# Minibinder design against a Rothia TY-Chap protein

The target was the TY-Chap N-terminal domain-containing protein from Rothia, possibly a single domain of it.

Target sequence: MIWQEFEVHLFSTIINFTARTILIIGASNEQGKTGVPFAQFAGINALYGGNTDLVAAICGENVPEDMATFTPQQRDDLQQLGFTPSDDGMTWQRRLPWPAMSHVIWDTVRASTLRLRDIGGIESPDQLTYKAWRYPSNSTKNENDIGDKKLRIPELGIRREQQ

Starting minibinder sequence: MSYEEYAERIIERIRRAVEEAAESGDEEKRREVRESLEIVREVLREAVEEGSDDKDNIPPDEIFIPLLSFPKISEVAEEILEEVEEILRE

The predicted pose of the binder on its target:
Amino acid sequence: MIWQEFEVHLFSTIINFTARTILIIGASNEQGKTGVPFAQFAGINALYGGNTDLVAAICGENVPEDMATFTPQQRDDLQQLGFTPSDDGMTWQRRLPWPAMSHVIWDTVRASTLRLRDIGGIESPDQLTYKAWRYPSNSTKNENDIGDKKLRIPELGIRREQQ
Amino acid sequence: MSYEEYAERIIERIRRAVEEAAESGDEEKRREVRESLEIVREVLREAVEEGSDDKDNIPPDEIFIPLLSFPKISEVAEEILEEVEEILRE
């Protein structure tokens, strides 16, 4: 798969994102697990009530196993895509009101490939794996409370982390 | 950066979130943060005791994004667990 195809697949995945769902995409490490650098998407239940949002986060500069120095242009590009760095340097994040407009989702996709391909030097999306799950609901009933610890996202087009 | 320094930065993020919930004056916010930490404590205990890097039960909260994204949580779990346990005793 080429990076342009991956961006379309990621866009399609994000536009259909749901609450309590986490998706982590990253370079496959030595054990075949999803590692660093990463891009992460979390459908956040509002911690204090309110609306569900999506938080997109990309691997920052100060992460073990993938310490990086972003150029001033790369930092400017991320800010233009609506991302802001955390104080601790572990992530660059954007909170998306949900549902988000498509151009916001595209910006999020572009930030992800900027980090993975351009900063991280990953030559092909085939070097990526993903891990995804849906956290159980604490609501009053039953079948909607189960979650899914091994969520499959075949439309993403990259392989799922084993185990 | 060492795993110890990384753990310290995760701890600082957790401490900041606890302080912000307390400063909000909202009892429900404080309770929800504590409940999330209770769940994370159990994940961290398994990481320390069994060397597990399983993250499936970590709540999908903004606070825990660095922990969720870190592939080898067992390497940083002991220091973070000690701090989470201290917070929960408060």
């Amino acid at each position: 798969m080429i990076w342009q195809e991956f961006e379309v697949h990621l866009f399609s995945t994000i536009i259909n994102f749901t609450a309590r769902t986490i998706l982590i995409i990253g370079a496959s490490n030595e054990q075949g697990k999803t590692g660093v650098p990463f891009a992460q998407f979390a459908g956040i239940n509002a911690l204090y009530g309110g609306n569900t949002d999506l938080v997109a986060a990309i691997c920052g500069e100060n992460v073990p196993e993938d310490m990086a120095t972003f150029t001033p242009q790369q930092r400017d590009d991320l800010q233009q895509l609506g991302f802001t760095p955390s104080d601790d340097g572990m992530t660059w994040q954007r909170r998306l009101p949900w549902p988000a407009m498509s151009h916001v989702i595209w910006d999020t996709v572009r930030a992800s490939t900027l980090r993975l391909r351009d900063i991280g030097g990953i030559e092909s999306p085939d070097q990526l794996t993903y891990k995804a799950w849906r956290y159980p609901s604490n609501s009053t009933k039953n079948e909607n409370d189960i979650g899914d610890k091994k969520l499959r996202i075949p439309e993403l087009g990259i392989r799922r982390e084993q185990q | 950066m060492s795993y110890e320094e990384y753990a310290e930065r995760i701890i600082e993020r957790i401490r900041r979130a606890v302080e912000e919930a307390a400063e909000s004056g909202d009892e429900e916010k404080r309770r929800e943060v504590r409940e999330s930490l209770e769940i994370v404590r159990e994940v961290l205990r398994e990481a320390v005791e069994e060397g597990s890097d399983d993250k499936d039960n970590i709540p999908p909260d903004e606070i825990f994004i660095p922990l969720l994204s870190f592939p080898k949580i067992s390497e940083v779990a002991e220091e973070i667990l000690e701090e989470v346990e201290e917070i929960l005793r408060e």

All structures and binding effects described here were predicted by computation, not measured in a laboratory.

## 1. D56->S and S69->D

The first variant removed a negative charge from a binder loop with D56->S and added one to helix 3 with S69->D. The starting design had no reliable placement on the target, so neither original residue had known contacts.

The pair's predicted effect on binding was a probable impairment. The variant could not be placed reliably either, leaving no contacts to explain the result. The starting design remained the running best.

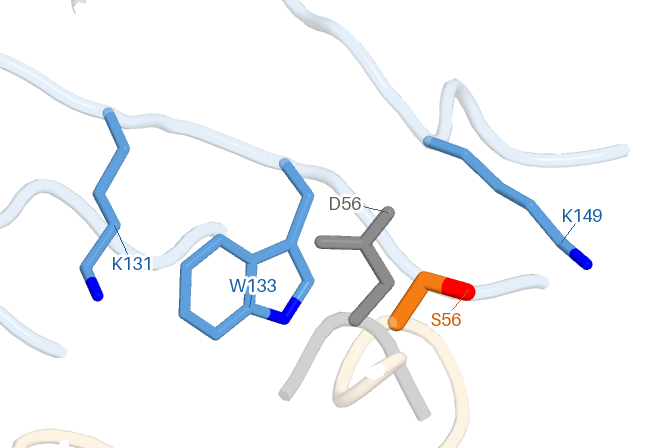
Binder substitution D56->S with target K131, W133 and K149, showing the old side chain in gray, the new one in orange and the target's residues in blue. These views use one predicted model apiece and draw its polar contacts as dashes; a bond that most other predictions lack is treated as absent in the text.

## 2. K29->E, E35->R and I65->L

K29->E and E35->R reversed two charges in the binder's helix 2, while I65->L moved the branch point of a hydrophobic side chain in helix 3. None of the old residues had an assignable partner.

Predicted affinity for this variant stayed about the same. Its binding mode remained uncertain, and the individual effects could not be separated. None was kept.

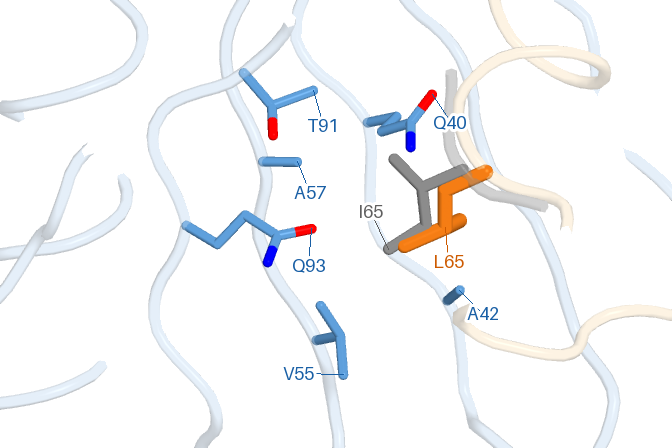
Binder substitution I65->L with target Q40, V55, A57 and T91.

## 3. I65->V

I65->V shortened the binder's helix 3 isoleucine, whose contacts were unknown, by one carbon.

With this substitution, recognition of the target was expected to deteriorate. Valine offers less hydrophobic surface and is less comfortable in a helix, and either could have mattered, but there was no trustworthy complex to check. Isoleucine stayed.

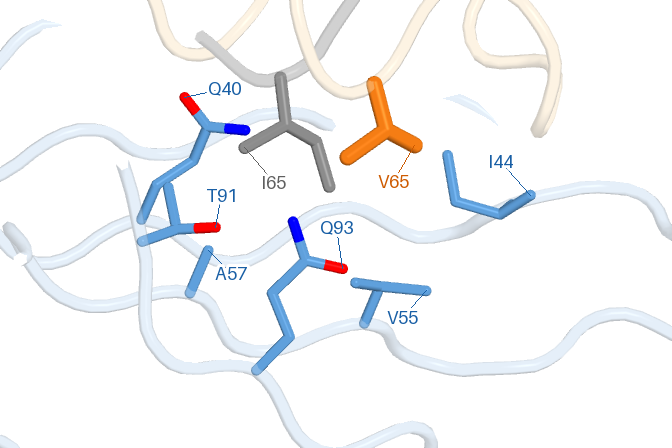
Binder substitution I65->V with target Q40, V55, A57 and Q93.

## 4. R13->Y, P71->L and K72->A

R13->Y replaced a positive charge in the binder's helix 1 with an aromatic ring. P71->L and K72->A removed a rigid proline and another positive charge from the loop after helix 3. What these residues originally touched was unresolved.

The variant's predicted affinity sank below the running best. With the complex still undefined, the loss could not be traced to any one substitution, and all were dropped.

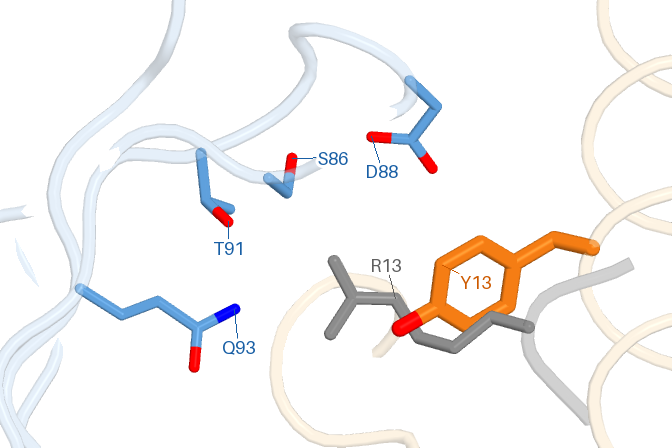
Binder substitution R13->Y with target S86, D88, T91 and Q93.

## 5. F70->Y

F70->Y added a hydroxyl to an aromatic ring in the loop after the binder's helix 3. The phenylalanine had no established contacts.

Introduced into the binder, F70->Y gave a predicted affinity that was essentially conserved. The extra hydrogen-bonding group did not settle the binder into a dependable position, and it was not adopted.

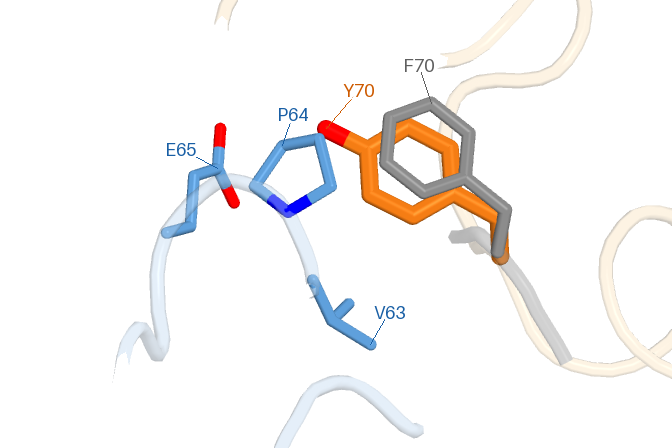
Binder substitution F70->Y with target V63, P64 and E65.

## 6. K55->T

K55->T exchanged a long, positive side chain for a short, neutral, polar one in the loop before the binder's helix 3. The lysine had no identifiable partner.

The predicted effect on binding was a probable improvement. The binder now took a well-defined position, with T55 hydrogen bonded to target K131, a strand residue. A lysine here may have been repelled by K131, whereas threonine could accept a hydrogen bond from it. This variant became the running best.

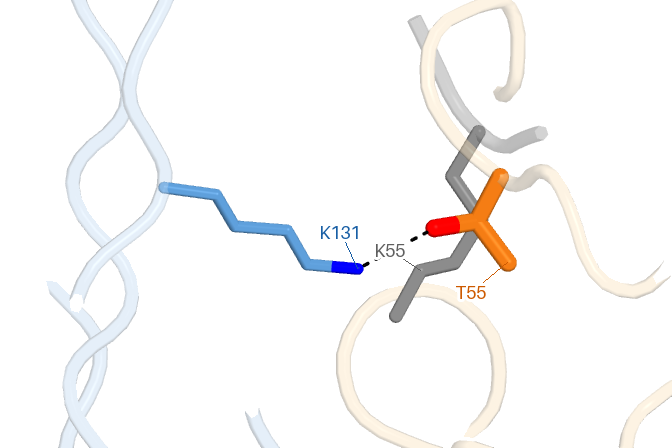
Binder substitution K55->T with target K131.

## 7. A21->V, D61->P and S69->D

This variant combined A21->V in helix 1, D61->P just before helix 3 and S69->D within it. Binder A21 had no persistent contact, D61 rested against target L47, and S69 lay against target F38 while hydrogen bonding to Q40.

Predicted affinity went down, and the complex lost its definition. Aspartate at 69 may have put a poorly compensated charge beside the target's aromatic ring. That would also fit variant 1, but S69->D was never tested alone. The substitutions were discarded.

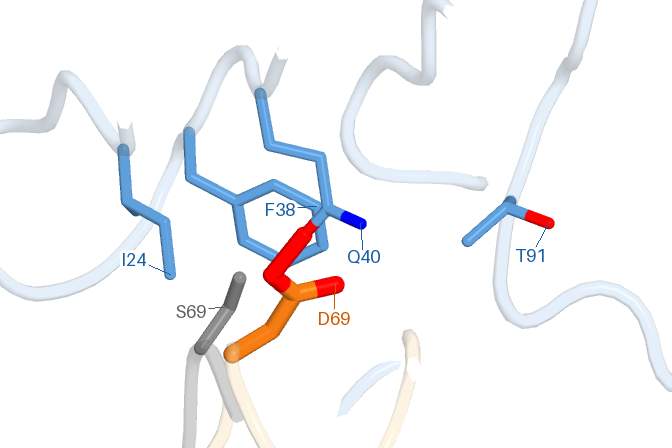
Binder substitution S69->D with target I24, F38, Q40 and T91.

## 8. K72->A

K72->A, this time alone, trimmed a binder loop lysine that only grazed target E65.

Recognition of the target was expected to continue largely unaltered. Alanine made no lasting contact, and packing disappeared between binder I10 and target M90 and between binder E32 and target Y48. The lysine's marginal contact apparently contributed little at this stage. The running best did not change.

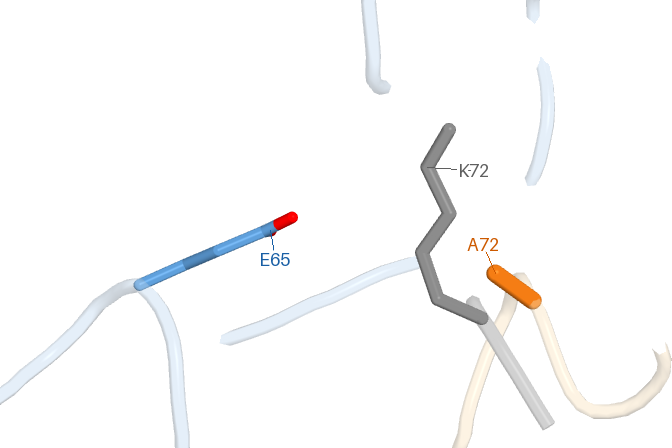
Binder substitution K72->A with target E65.

## 9. I10->L and E20->L

I10->L and E20->L placed two leucines in the binder's helix 1. I10 had leaned on target M90, while E20 had no regular partner.

The variant's predicted affinity stayed roughly level with the running best. Binder L10 still met target M90, and L20 found nothing to hold. The methionine seemed to accept either hydrophobic isomer. Neither substitution was carried forward.

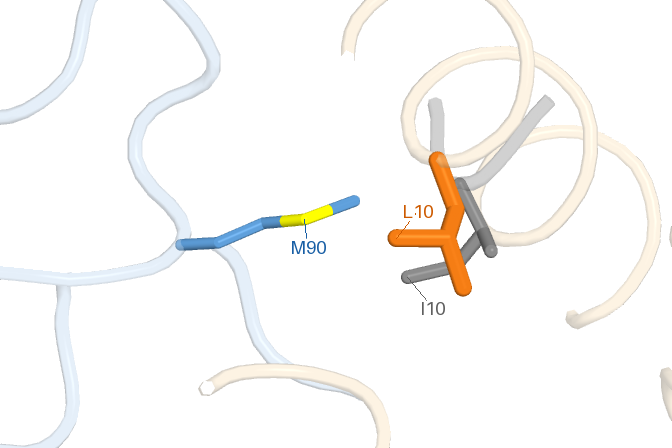
Binder substitution I10->L with target M90.

## 10. I63->Y

I63->Y put a large aromatic side chain into the binder's helix 3, where isoleucine had made no sustained contact with the target.

The substitution gave a computed affinity that was about the same. Tyrosine also failed to engage, and binder E32 lost its packing against target Y48. The added bulk presumably brought no benefit because it formed no new interface. It was set aside.

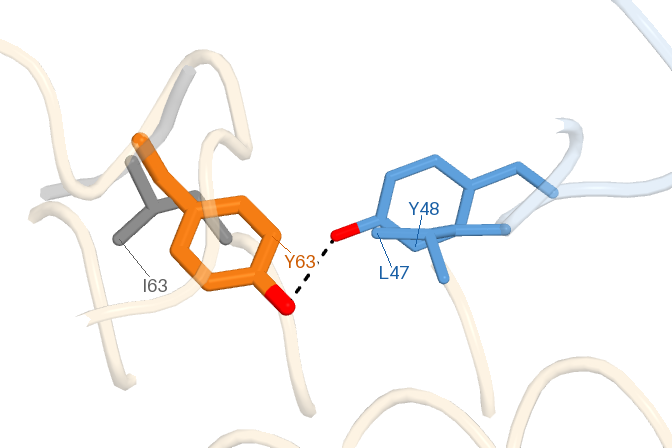
Binder substitution I63->Y with target L47 and Y48.

## 11. E20->W

E20->W replaced the binder's unengaged helix 1 glutamate with the largest aromatic side chain.

For predicted binding, this was a probable wash. Tryptophan made no consistent contact, and a hydrogen bond from binder R9 to the backbone of target D88 was lost. Together with the earlier leucine, this suggested that position 20 lay outside the working interface. Glutamate was retained.

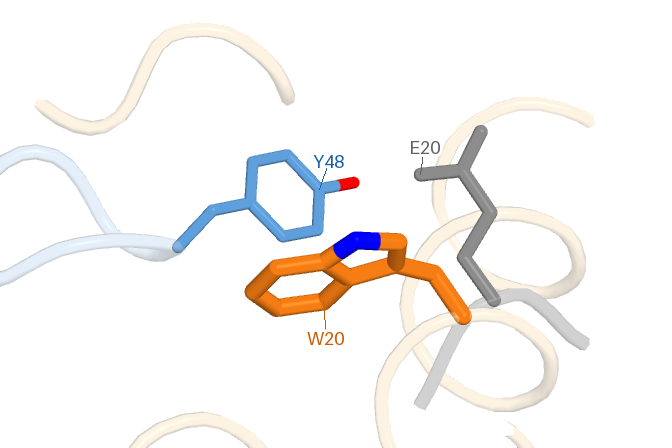
Binder substitution E20->W with target Y48.

## 12. D61->N and F70->K

These substitutions lay in the loops flanking the binder's helix 3. D61->N neutralized a residue that touched target L47, and F70->K replaced a ring that sat against target P64.

Predicted affinity for the variant fell, and no credible placement remained. Lysine may have been a poor neighbor for the nonpolar proline. Alternatively, the aspartate may have stabilized the start of helix 3, since variant 7 also lacked it and fared worse. Both substitutions were rejected.

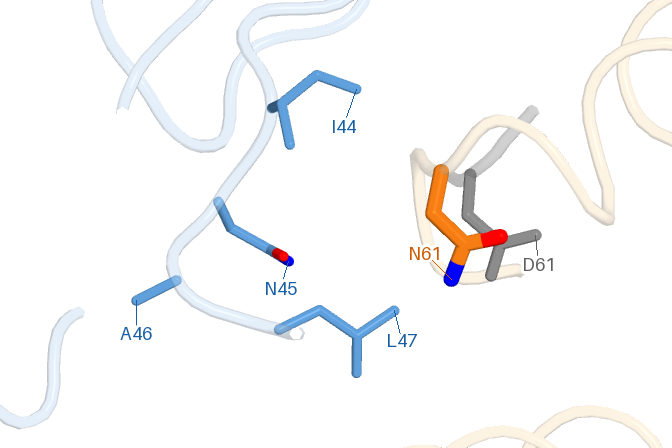
Binder substitution D61->N with target I44, N45, A46 and L47.

## 13. R13->E and E32->I

R13->E reversed the charge of a helix 1 residue that formed a salt bridge with target D88. E32->I made a helix 2 residue hydrophobic where it had touched target Y48.

With both in place, recognition was expected to deteriorate sharply, and the binder's position became uncertain. The likelier cause was glutamate facing the target's aspartate, turning attraction into repulsion. The contact with target Y48 had vanished without penalty in variants 8 and 10, although isoleucine's own effect was not isolated. Neither substitution was kept.

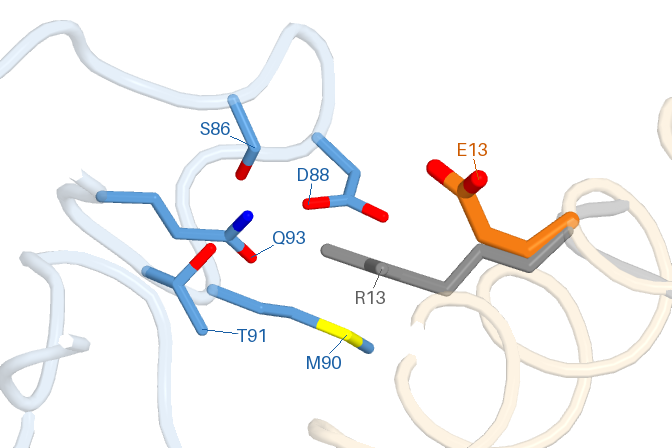
Binder substitution R13->E, laid onto the earlier design's pose, with target S86, D88 and M90.

## 14. F70->V

F70->V replaced the binder ring that rested on target P64 with a smaller nonpolar side chain.

The variant's computed affinity stayed close to the running best. Valine made no stable contact, and packing shifted elsewhere. Binder I39, P60 and I65 gained contacts with target Y135, R20 and V55, respectively, while binder M1, E32 and P71 lost theirs with target M67, Y48 and G35. The ring seemed dispensable, perhaps because these changes offset one another. The variant was not adopted.

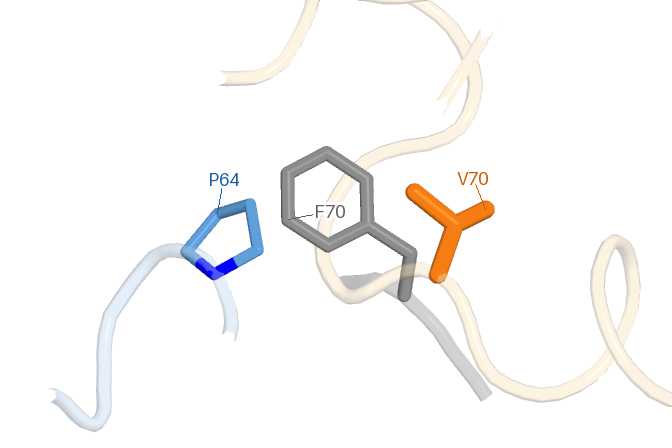
Binder substitution F70->V with target P64.

## 15. Y6->A, I10->M and E62->N

In helix 1, Y6->A removed a ring that packed against target P64 and M90, and I10->M altered another partner of M90. In helix 3, E62->N removed the charge behind a salt bridge with target R95.

Together they gave a predicted affinity that was severely compromised, with no convincing complex. Alanine could hardly cover the same nonpolar surface, and asparagine could not form the ion pair. Either loss, or the more flexible methionine, might have contributed. The running best stood.

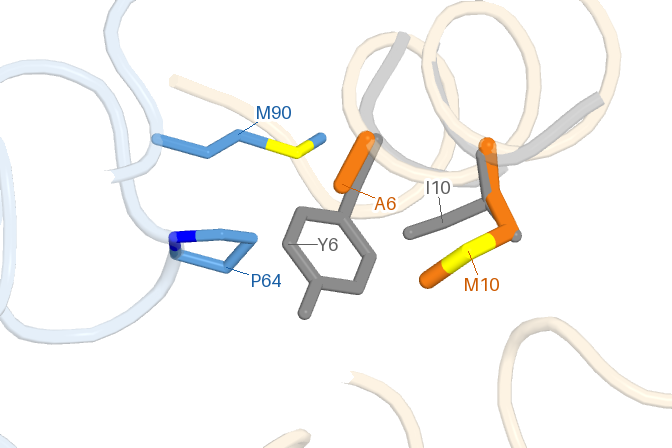
Binder substitutions Y6->A and I10->M, laid onto the earlier design's pose, with target P64 and M90.

## 16. I58->L, I65->L and L68->R

This variant combined I58->L in a loop with I65->L and L68->R in helix 3. Binder I58 had no firm contact, and I65 packed against target Q40 and A57. Binder L68 lay on target W133 and made a backbone hydrogen bond to K131.

The predicted effect on binding was a large improvement. Binder L58 hydrogen bonded through its backbone to target Y135. Binder L65 kept its position's partners and added packing on target F38 and a backbone hydrogen bond to Q40. Binder R68 stayed against target W133 and hydrogen bonded to Q40, giving up the bond to K131. Elsewhere, binder D54 gained a salt bridge with target K33, while binder E32 and P60 parted from target Y48 and I22.

Arginine plausibly suited this spot because it can lie along an aromatic ring while donating hydrogen bonds. Credit belonged to the set, however, especially as I65->L had appeared in variant 2 without a gain. All three entered the running best.

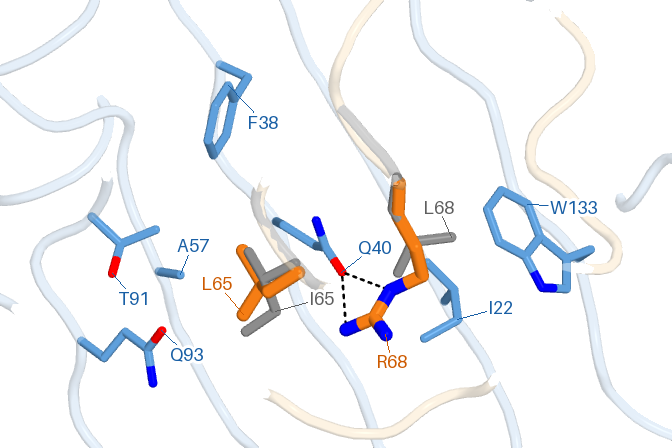
Binder substitutions I65->L and L68->R with target F38, Q40, A57 and W133.

## 17. R16->D and K72->R

R16->D reversed a helix 1 charge that only brushed target D87. K72->R changed a loop residue that by now packed against target E65 and formed a salt bridge with it.

Predicted affinity for this variant went up. Binder D16 had no lasting contact, and R72 kept the salt bridge. Neighboring binder P71 moved from target G35 to K33 and V36. Arginine's broader charged group may have repositioned the loop, but the contacts did not establish which substitution helped. Both were carried into the new running best.

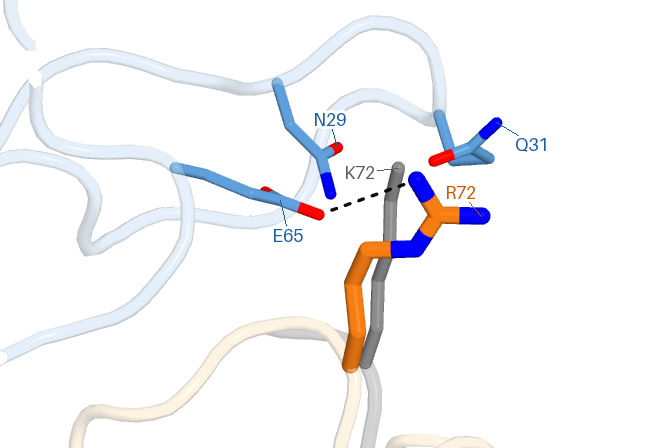
Binder substitution K72->R with target N29, Q31 and E65.

## 18. M1->Q and P71->A

M1->Q made the binder's first residue polar where it had packed against target N62 and P64. P71->A removed the loop proline that rested on target K33 and V36.

Recognition of the target was expected to deteriorate greatly, and the variant could no longer be placed with confidence. Alanine may have loosened the loop and reduced its packing, while glutamine may have weakened a nonpolar contact. The two effects were not separated, and both substitutions were dropped.

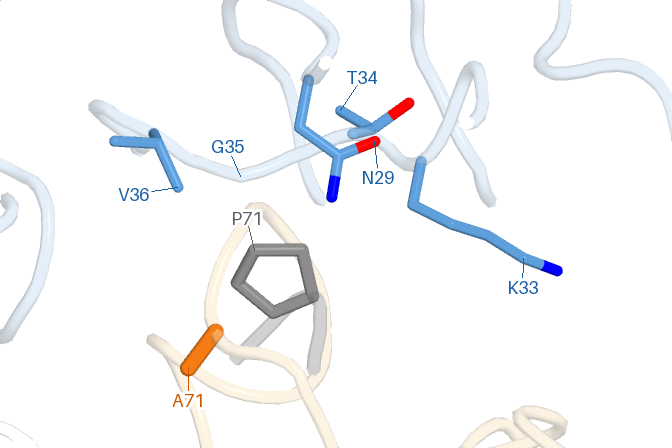
Binder substitution P71->A, laid onto the earlier design's pose, with target K33, T34, G35 and V36.

## The best design and what the target favored

Variant 17 was the best overall, carrying R16->D, K55->T, I58->L, I65->L, L68->R and K72->R. It had a confidently modelled interface and was predicted to bind far better than the starting design.

Final sequence: MSYEEYAERIIERIRDAVEEAAESGDEEKRREVRESLEIVREVLREAVEEGSDDTDNLPPDEIFLPLRSFPRISEVAEEILEEVEEILRE

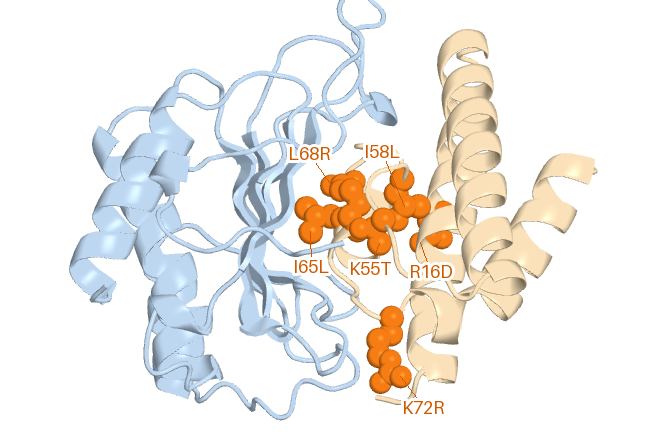
The final complex, with the target in pale blue, the binder in pale orange and side chains that differ from the start as orange spheres.

The predictions favored a helix 3 that met the target's strands with both nonpolar packing and hydrogen bonds. Binder L65, R68 and S69 all bonded to target Q40 while together covering I22, I24, F38, A57 and W133. This pointed to leucine at 65, a long hydrogen-bond donor at 68 and a small, neutral polar residue at 69. In the preceding loop, neutral T55 paired with target K131, the only gain traced to a single substitution. Binder D56, N57 and L58 added hydrogen bonds to target W133, K149 and Y135.

Around target P64 and M90, the models favored aromatic and aliphatic surfaces, supplied by binder M1, Y3, Y6, I10, P66 and F70. Binder P71 extended the packing to target K33 and V36. Complementary charges completed the interface: positive at binder 13 for target D88, negative at 62 for target R95, and positive at 72 for target E65.

The predictions argued against lysine at binder 55 and, in the starting design, valine at 65. Less directly, because the substitutions came in groups, they discouraged acids at 13 or 69 and the loss of binder M1, Y6, D61, E62 or P71. Larger hydrophobic side chains at 20 or 63 brought no predicted benefit.